The starting design was a 115-residue nanobody modelled against a ferredoxin from an unclassified Castellaniella, with its binding loops set against several target strands and a neighbouring helix. All structures described here, and every gain, loss or lack of change in binding, were computed rather than measured.

Target sequence: MYIILTSKPGVYSATIRIGGTPIETYQYLFYGRCKAVFSLVRIDADIKIDIVEDTPPHIRNVVSSKFLDHFDTLDEARAELNHLVHFGGLDAVLQRCEPSGAVA

Starting nanobody: QVQLVESGGGLVQAGGSLRLSCAASGFTFSLATMAWYRQAPGKEREWVAAILILTGNTKYADSVKGRFTISRDNAKNTVYLQMNSLKPEDTAVYYCYVDFLGDYWGQGTQVTVSA

Numbering is sequential along each chain, and residues belong to the binder unless labelled as the target's. In CDR1, Leu31 rested on target Thr6. In CDR2, Leu52, Leu54 and Thr55 covered target Tyr12, Ile51, Asn61 and Val63, while Asn57 and Lys59 made polar contacts around target Glu53. In CDR3, Phe100 and Leu101 met target Leu84, Asp99 formed salt bridges with target Lys8 and Lys35, and Asp103 also paired with target Lys35.

Under Leu31Ile/Leu101Met, predicted affinity for the target went up. Met101 kept the leucine's backbone hydrogen bond to target Tyr28 and its packing against target Tyr28, Phe38 and Leu84, and also reached target Phe87. Ile31 only grazed target Thr6, Lys8 and Tyr12. The longer, flexible methionine plausibly fitted the aromatic patch better, although its effect was not isolated. Both mutations were carried forward.

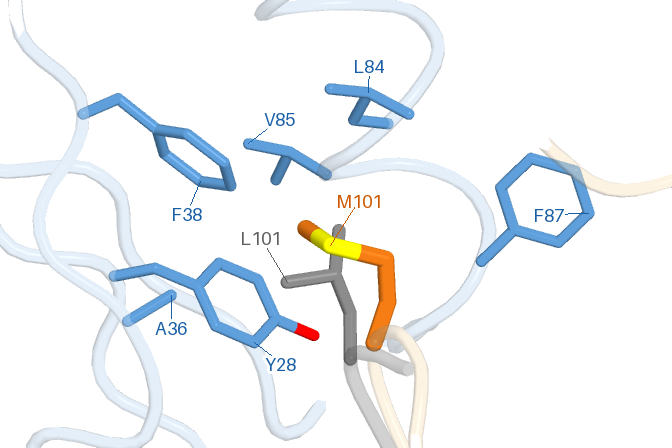
Leu101Met is shown near target Tyr28, Phe38, Leu84 and Phe87, with the old side chain gray, the new one orange and target residues blue. The close-ups each come from a single predicted structure, whose polar contacts are dashed; the discussion ignores those that don't recur across predictions.

The Ile31Gln/Leu54Phe variant was expected to bind far more weakly than the running best, and was discarded. It could not be placed reliably on the target. Leu54 had lain against target Ile51 and Val63, where a phenyl ring may have been too bulky, but a cost from the polar Gln31 could not be excluded.

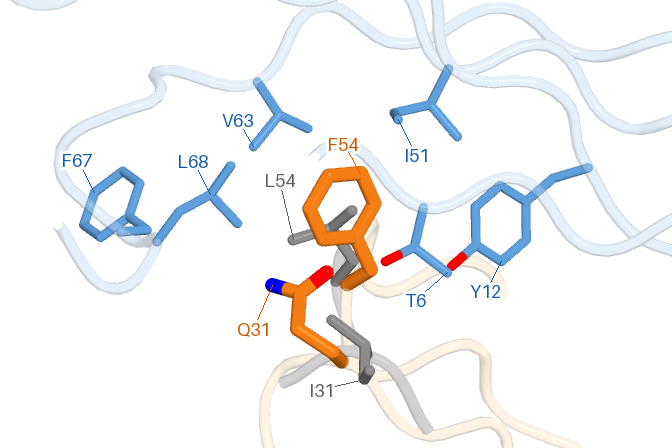
Leu54Phe and Ile31Gln are laid onto the earlier design's pose, beside target Thr6, Tyr12, Ile51 and Val63.

Modelled binding after Leu54Thr/Asn57Ser was much weaker, and no dependable complex emerged. Both mutations shortened CDR2 side chains. Threonine would offer target Ile51 and Val63 less nonpolar surface, and serine might fall short of target Glu53 and Asn61, the hydrogen-bond partners of Asn57. Neither was kept.

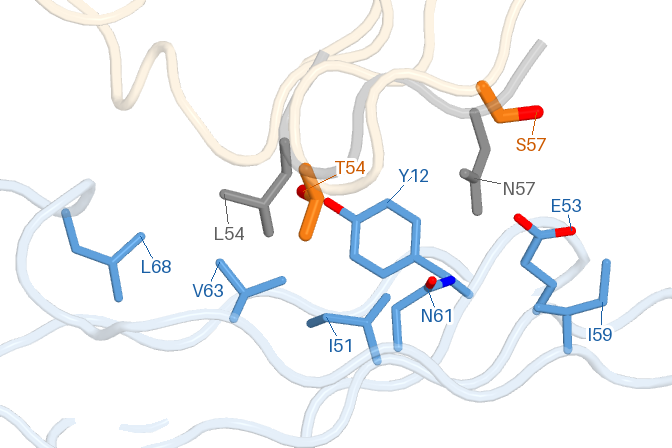
Leu54Thr and Asn57Ser are shown with target Ile51, Glu53, Asn61 and Val63.

The next candidate, Thr55Leu/Asp103Asn, was predicted to be a far looser binder than the running best, and was dropped. Its binding mode was uncertain. Binder Thr55 had fitted against target Ile51 and Asn61, where leucine may have been crowded, and a neutral Asn103 could not preserve the salt bridge to target Lys35.

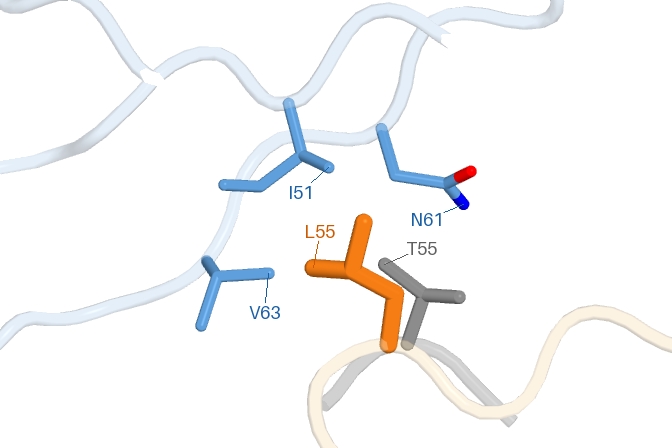
Thr55Leu is superimposed on the earlier design's pose, next to target Ile51, Asn61 and Val63.

The computed effect of Thr33Ile/Tyr104Ala on binding was detrimental, so the running best stood. Thr33 in CDR1 had only brushed target Lys8 and Val11, whereas Tyr104 in CDR3 had hydrogen-bonded to the backbone of target Phe87. Removing the tyrosine side chain was a plausible cost, though there was no trustworthy structure to confirm it.

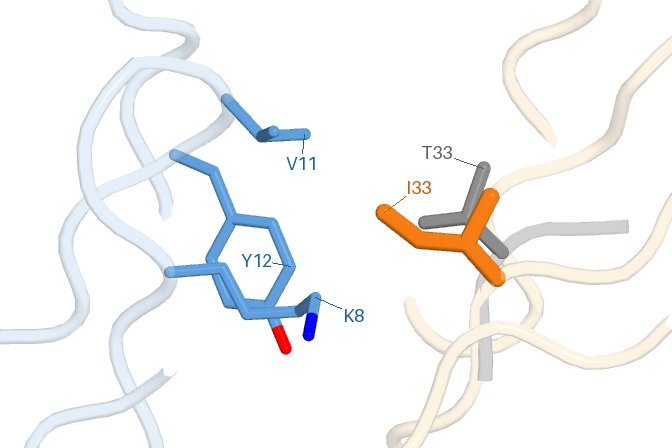
Thr33Ile is shown beside target Lys8, Val11 and Tyr12.

Predicted affinity after Phe27Val/Leu54Ile was greatly improved. Ile54 stayed on target Ile51 but exchanged target Val63 for target Tyr12, suggesting that branching nearer the backbone suited this hydrophobic strand surface. In CDR1, Phe27 had made glancing contact with target Phe87, and Val27 had no consistent partner. The contacts pointed to position 54, but an indirect benefit from Val27 remained possible. Both entered the running best.

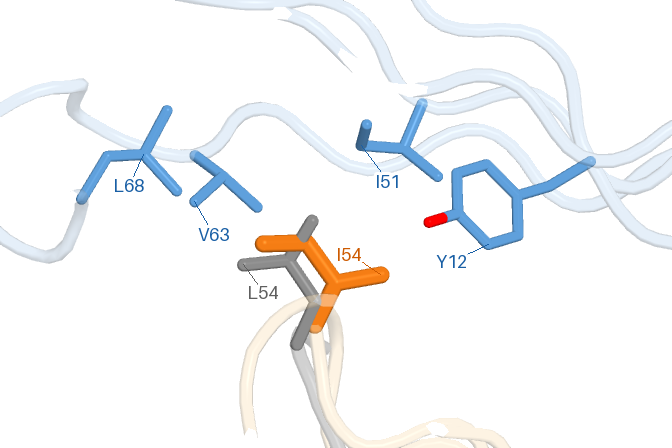
Leu54Ile is shown among target Tyr12, Ile51, Val63 and Leu68.

Under Phe100Tyr/Gly102Ser, modelled affinity went down, and the pair was set aside. Phe100 had lain against target Leu84 and Phe87, whereas tyrosine held only the latter, perhaps because its hydroxyl was poorly accommodated by the nonpolar helix face. Ser102 settled against target Phe30, which glycine had scarcely reached, but any benefit was outweighed.

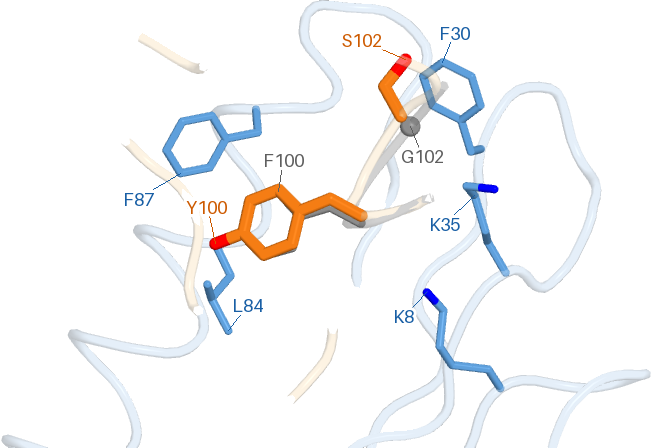
Phe100Tyr and Gly102Ser appear with target Phe30, Leu84 and Phe87.

The Gly102Asn/Tyr104Trp variant was expected to bind more tightly than the running best. Asn102 rested on target Phe30 and hydrogen-bonded to the backbone of target Phe87. Trp104 gave up the tyrosine's hydrogen bond to that residue and packed against it instead. Together these contacts apparently outweighed the loss of the salt bridge between Asp103 and target Lys35, and both mutations were retained.

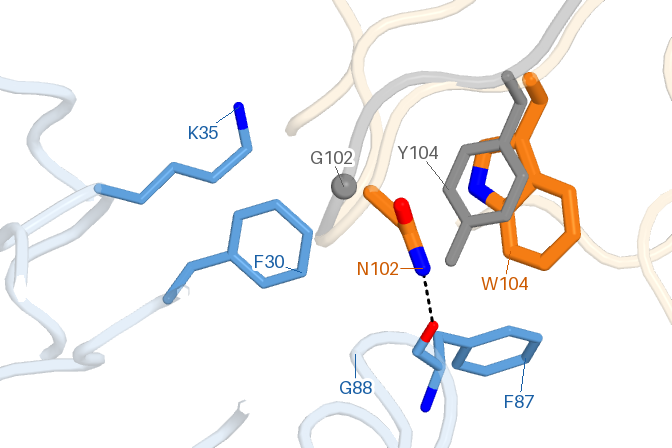
Gly102Asn and Tyr104Trp are shown with target Phe30, Lys35, Phe87 and Gly88.

Computed binding after Ser30Ile/Phe100Lys was far weaker, with no well-defined arrangement on the target. Ser30 in CDR1 had been peripheral, just reaching target Tyr12 and Leu68. The likelier problem was lysine, which put a charge in place of the ring lying on target Leu84 and Phe87. The candidate was rejected.

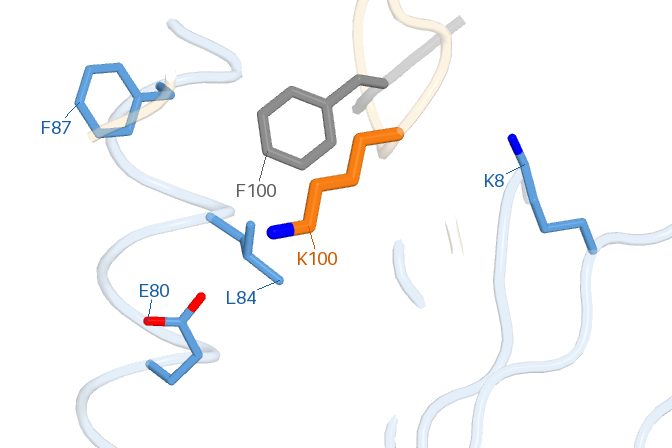
Phe100Lys is shown near target Lys8, Glu80, Leu84 and Phe87.

Ile31Val/Asn102Ile was evaluated next and gave a much looser predicted binder than the running best, which stayed in place. By this stage Ile31 packed against target Thr6 and Leu84 and made a backbone hydrogen bond to target Lys8. The shorter valine lost the contact with target Leu84. Ile102 touched target Phe30 and Leu90 but lacked the hydrogen bond to target Phe87, suggesting that nonpolar contact was a poor substitute for the amide.

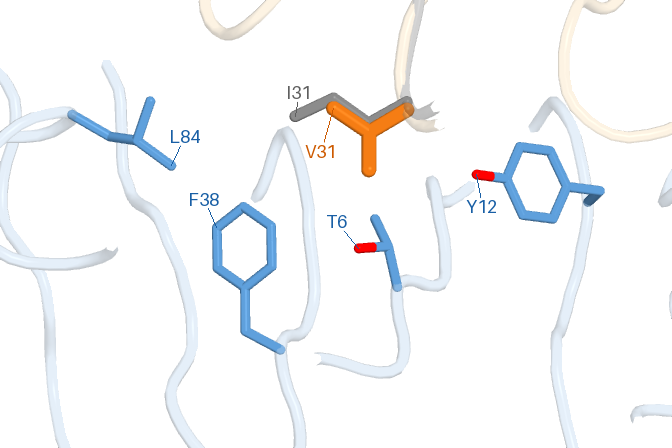
Ile31Val appears beside target Thr6, Tyr12, Phe38 and Leu84.

The modelled effect of Asp99Glu/Trp104Ile was strongly detrimental, and neither was adopted. Glu99 kept the backbone hydrogen bond to target Lys8, but its salt bridge went to that lysine instead of target Lys35. Ile104 lost the tryptophan's hold on target Phe87. Although Phe100 gained a backbone hydrogen bond to target Lys8, Met101 and Asn102 lost their contacts with target Phe87, and Ile31 left target Leu84, as if the loops had shifted off the helix.

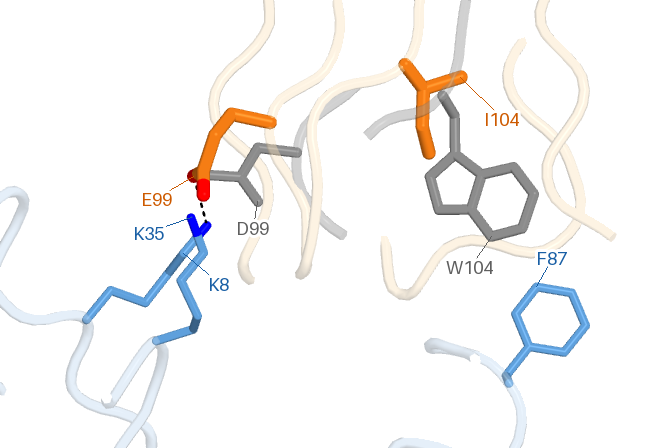
Asp99Glu and Trp104Ile are shown with target Lys8, Lys35 and Phe87.

Predicted affinity after Ile31Arg/Ala32Met was reduced, leaving the running best unchanged. Arg31 hydrogen-bonded to target Thr6 where isoleucine had packed, and preserved the contacts with target Lys8 and Leu84. Met32, like alanine, merely skimmed target Lys8. The contacts did not clearly explain the decline.

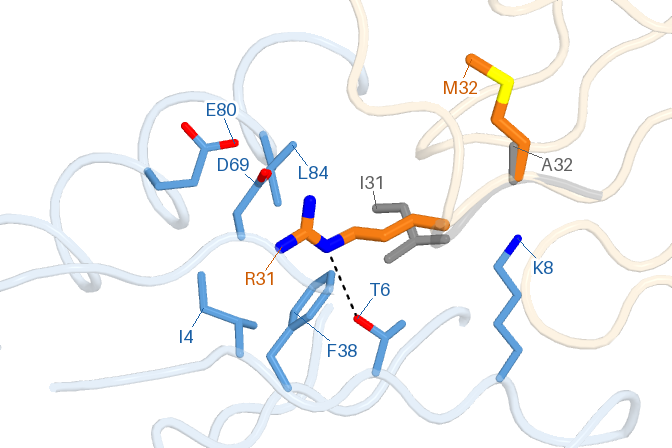
Ile31Arg and Ala32Met are shown near target Thr6, Lys8, Glu80 and Leu84.

Under Ile54Leu/Met101Leu, which restored the starting leucines, computed affinity fell sharply. Leu54 moved from target Tyr12 back to target Val63, and Leu101 lacked both the packing against target Phe87 and the backbone hydrogen bond to target Tyr28. Ile31, Asp99 and Asn102 also lost contacts with target Leu84, Lys35 and Phe87, respectively. Ile54, Met101 or both thus seemed to support the wider interface, and they were kept.

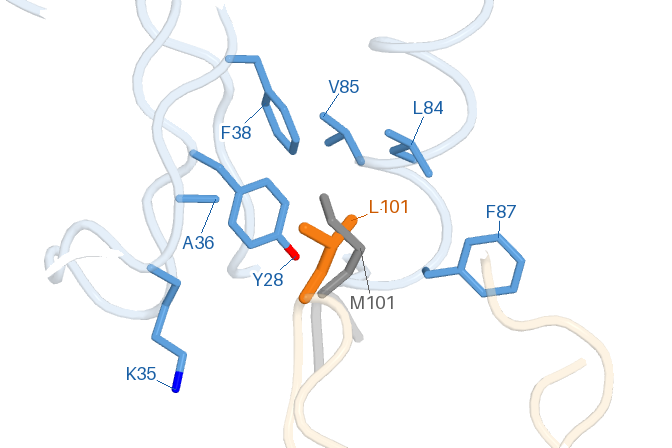
Met101Leu is shown among target Tyr28, Phe38, Leu84 and Phe87.

The Phe100Tyr/Asn102Ser variant was expected to bind much more weakly than the running best, and was discarded. Tyr100 came away from target Phe87 and only grazed target Lys8 and Leu84. Ser102 remained on target Phe30 without the hydrogen bond to target Phe87. The same residues had cost less earlier, possibly because serine then replaced a glycine that had no such bond to lose.

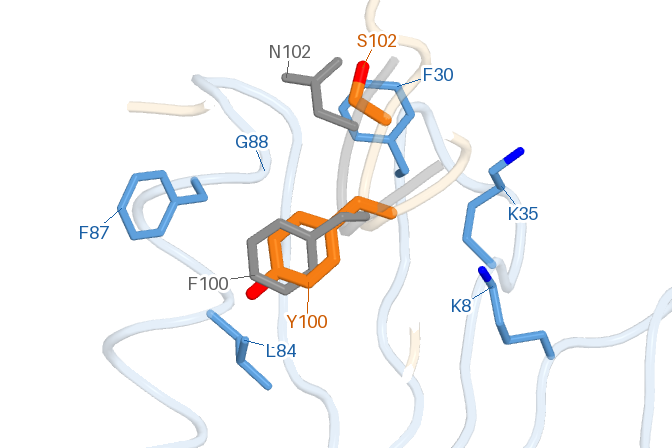
Asn102Ser and Phe100Tyr appear with target Lys8, Phe30, Leu84 and Phe87.

Modelled binding after Asn102Asp/Asp103Lys was far weaker, and this pair was also dropped. Neither new residue held a stable contact, so the asparagine's interactions with target Phe30 and Phe87 disappeared. Asp99 lost its salt bridge, and Ile31 left target Leu84. Aspartate lacks the amide needed to donate a hydrogen bond to a backbone carbonyl, and Lys103 may have repelled nearby target Lys35.

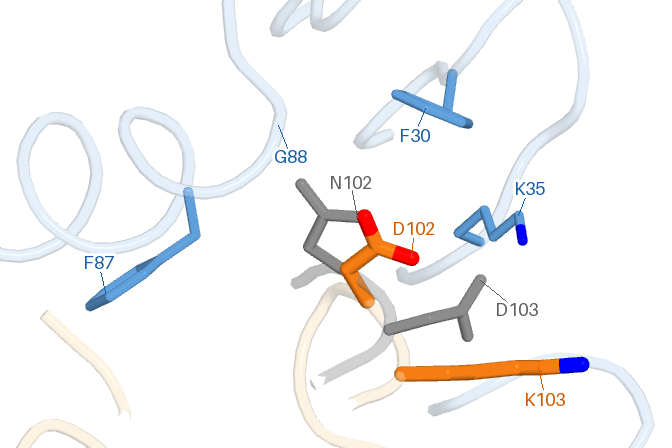
Asn102Asp and Asp103Lys are shown beside target Phe30, Lys35, Phe87 and Gly88.

The candidate Ile31Gln/Asp103Tyr was predicted to be about as tight a binder as the running best, and did not replace it. Gln31 kept the contacts with target Thr6 and Lys8 and added a hydrogen bond to the threonine, but lost target Leu84. Tyr103 traded a marginal contact with target Lys35 for packing against target Phe30. Gains and losses may have cancelled. The tolerance of glutamine here also hinted that Phe54 had been the main liability in Ile31Gln/Leu54Phe.

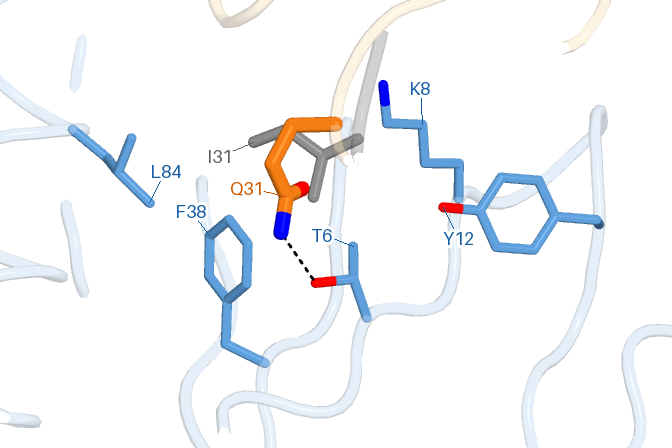
Ile31Gln is shown with target Thr6, Lys8, Tyr12 and Leu84.

The computed effect of Thr28Val/Leu52Pro was severely detrimental, and the candidate, which found no reliable placement, was rejected. Thr28 in CDR1 had sat at the fringe near target Asp69, Glu80 and Leu84, while Leu52 had pressed against target Tyr12 and Glu53. Proline probably removed that packing and may have distorted the CDR2 backbone.

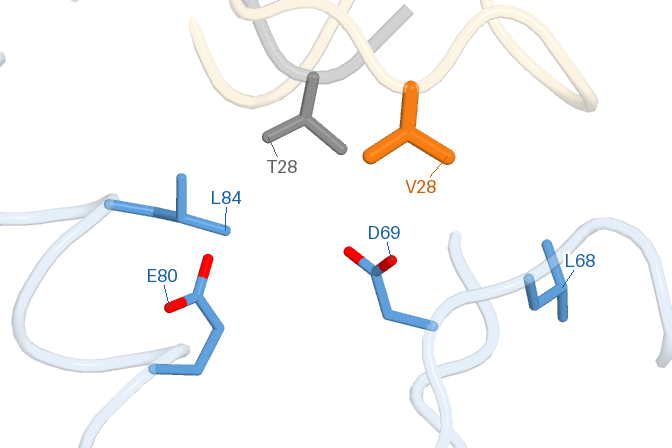
Thr28Val is shown near target Leu68, Asp69, Glu80 and Leu84.

The best design overall carried Phe27Val/Leu31Ile/Leu54Ile/Leu101Met/Gly102Asn/Tyr104Trp. It was predicted to bind far better than the starting nanobody, and its interface was modelled with confidence.

Final nanobody: QVQLVESGGGLVQAGGSLRLSCAASGVTFSIATMAWYRQAPGKEREWVAAILIITGNTKYADSVKGRFTISRDNAKNTVYLQMNSLKPEDTAVYYCYVDFMNDWWGQGTQVTVSA

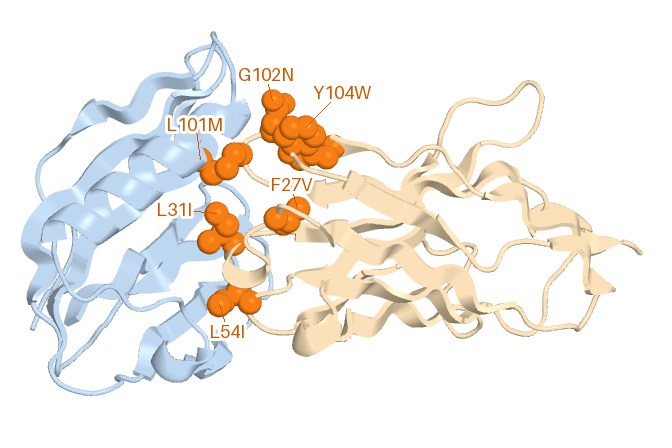
The whole final complex is shown with the target pale blue, the binder pale orange and side chains that differ from the start as orange spheres.

The predictions favored a binder that covered the hydrophobic surface around target Leu84 and Phe87. The preferred CDR3 had phenylalanine at 100, a flexible methionine at 101 that also reached target Tyr28 and Phe38, an amide at 102 able to bond to the target backbone, and a large aromatic at 104. Framework Val2 also lay against target Phe87, and the short, acidic Asp99 engaged target Lys8 and Lys35. On the strands, the predictions favored aliphatic Leu52 and Ile54 against target Tyr12, a compact Thr55 against target Ile51, and hydrogen bonds from Asn57 to target Glu53 and Asn61 and from Lys59 to target Thr55. Ile31 spanned target Thr6 and Leu84, although glutamine there was tolerated alongside tyrosine at 103.

The predictions disfavored candidates with tyrosine or lysine at 100, serine, isoleucine or aspartate at 102, a nonaromatic residue at 104, a longer acid at 99, phenylalanine or threonine at 54, or proline at 52. Because mutations were always made in pairs, these preferences at individual positions remain inferences.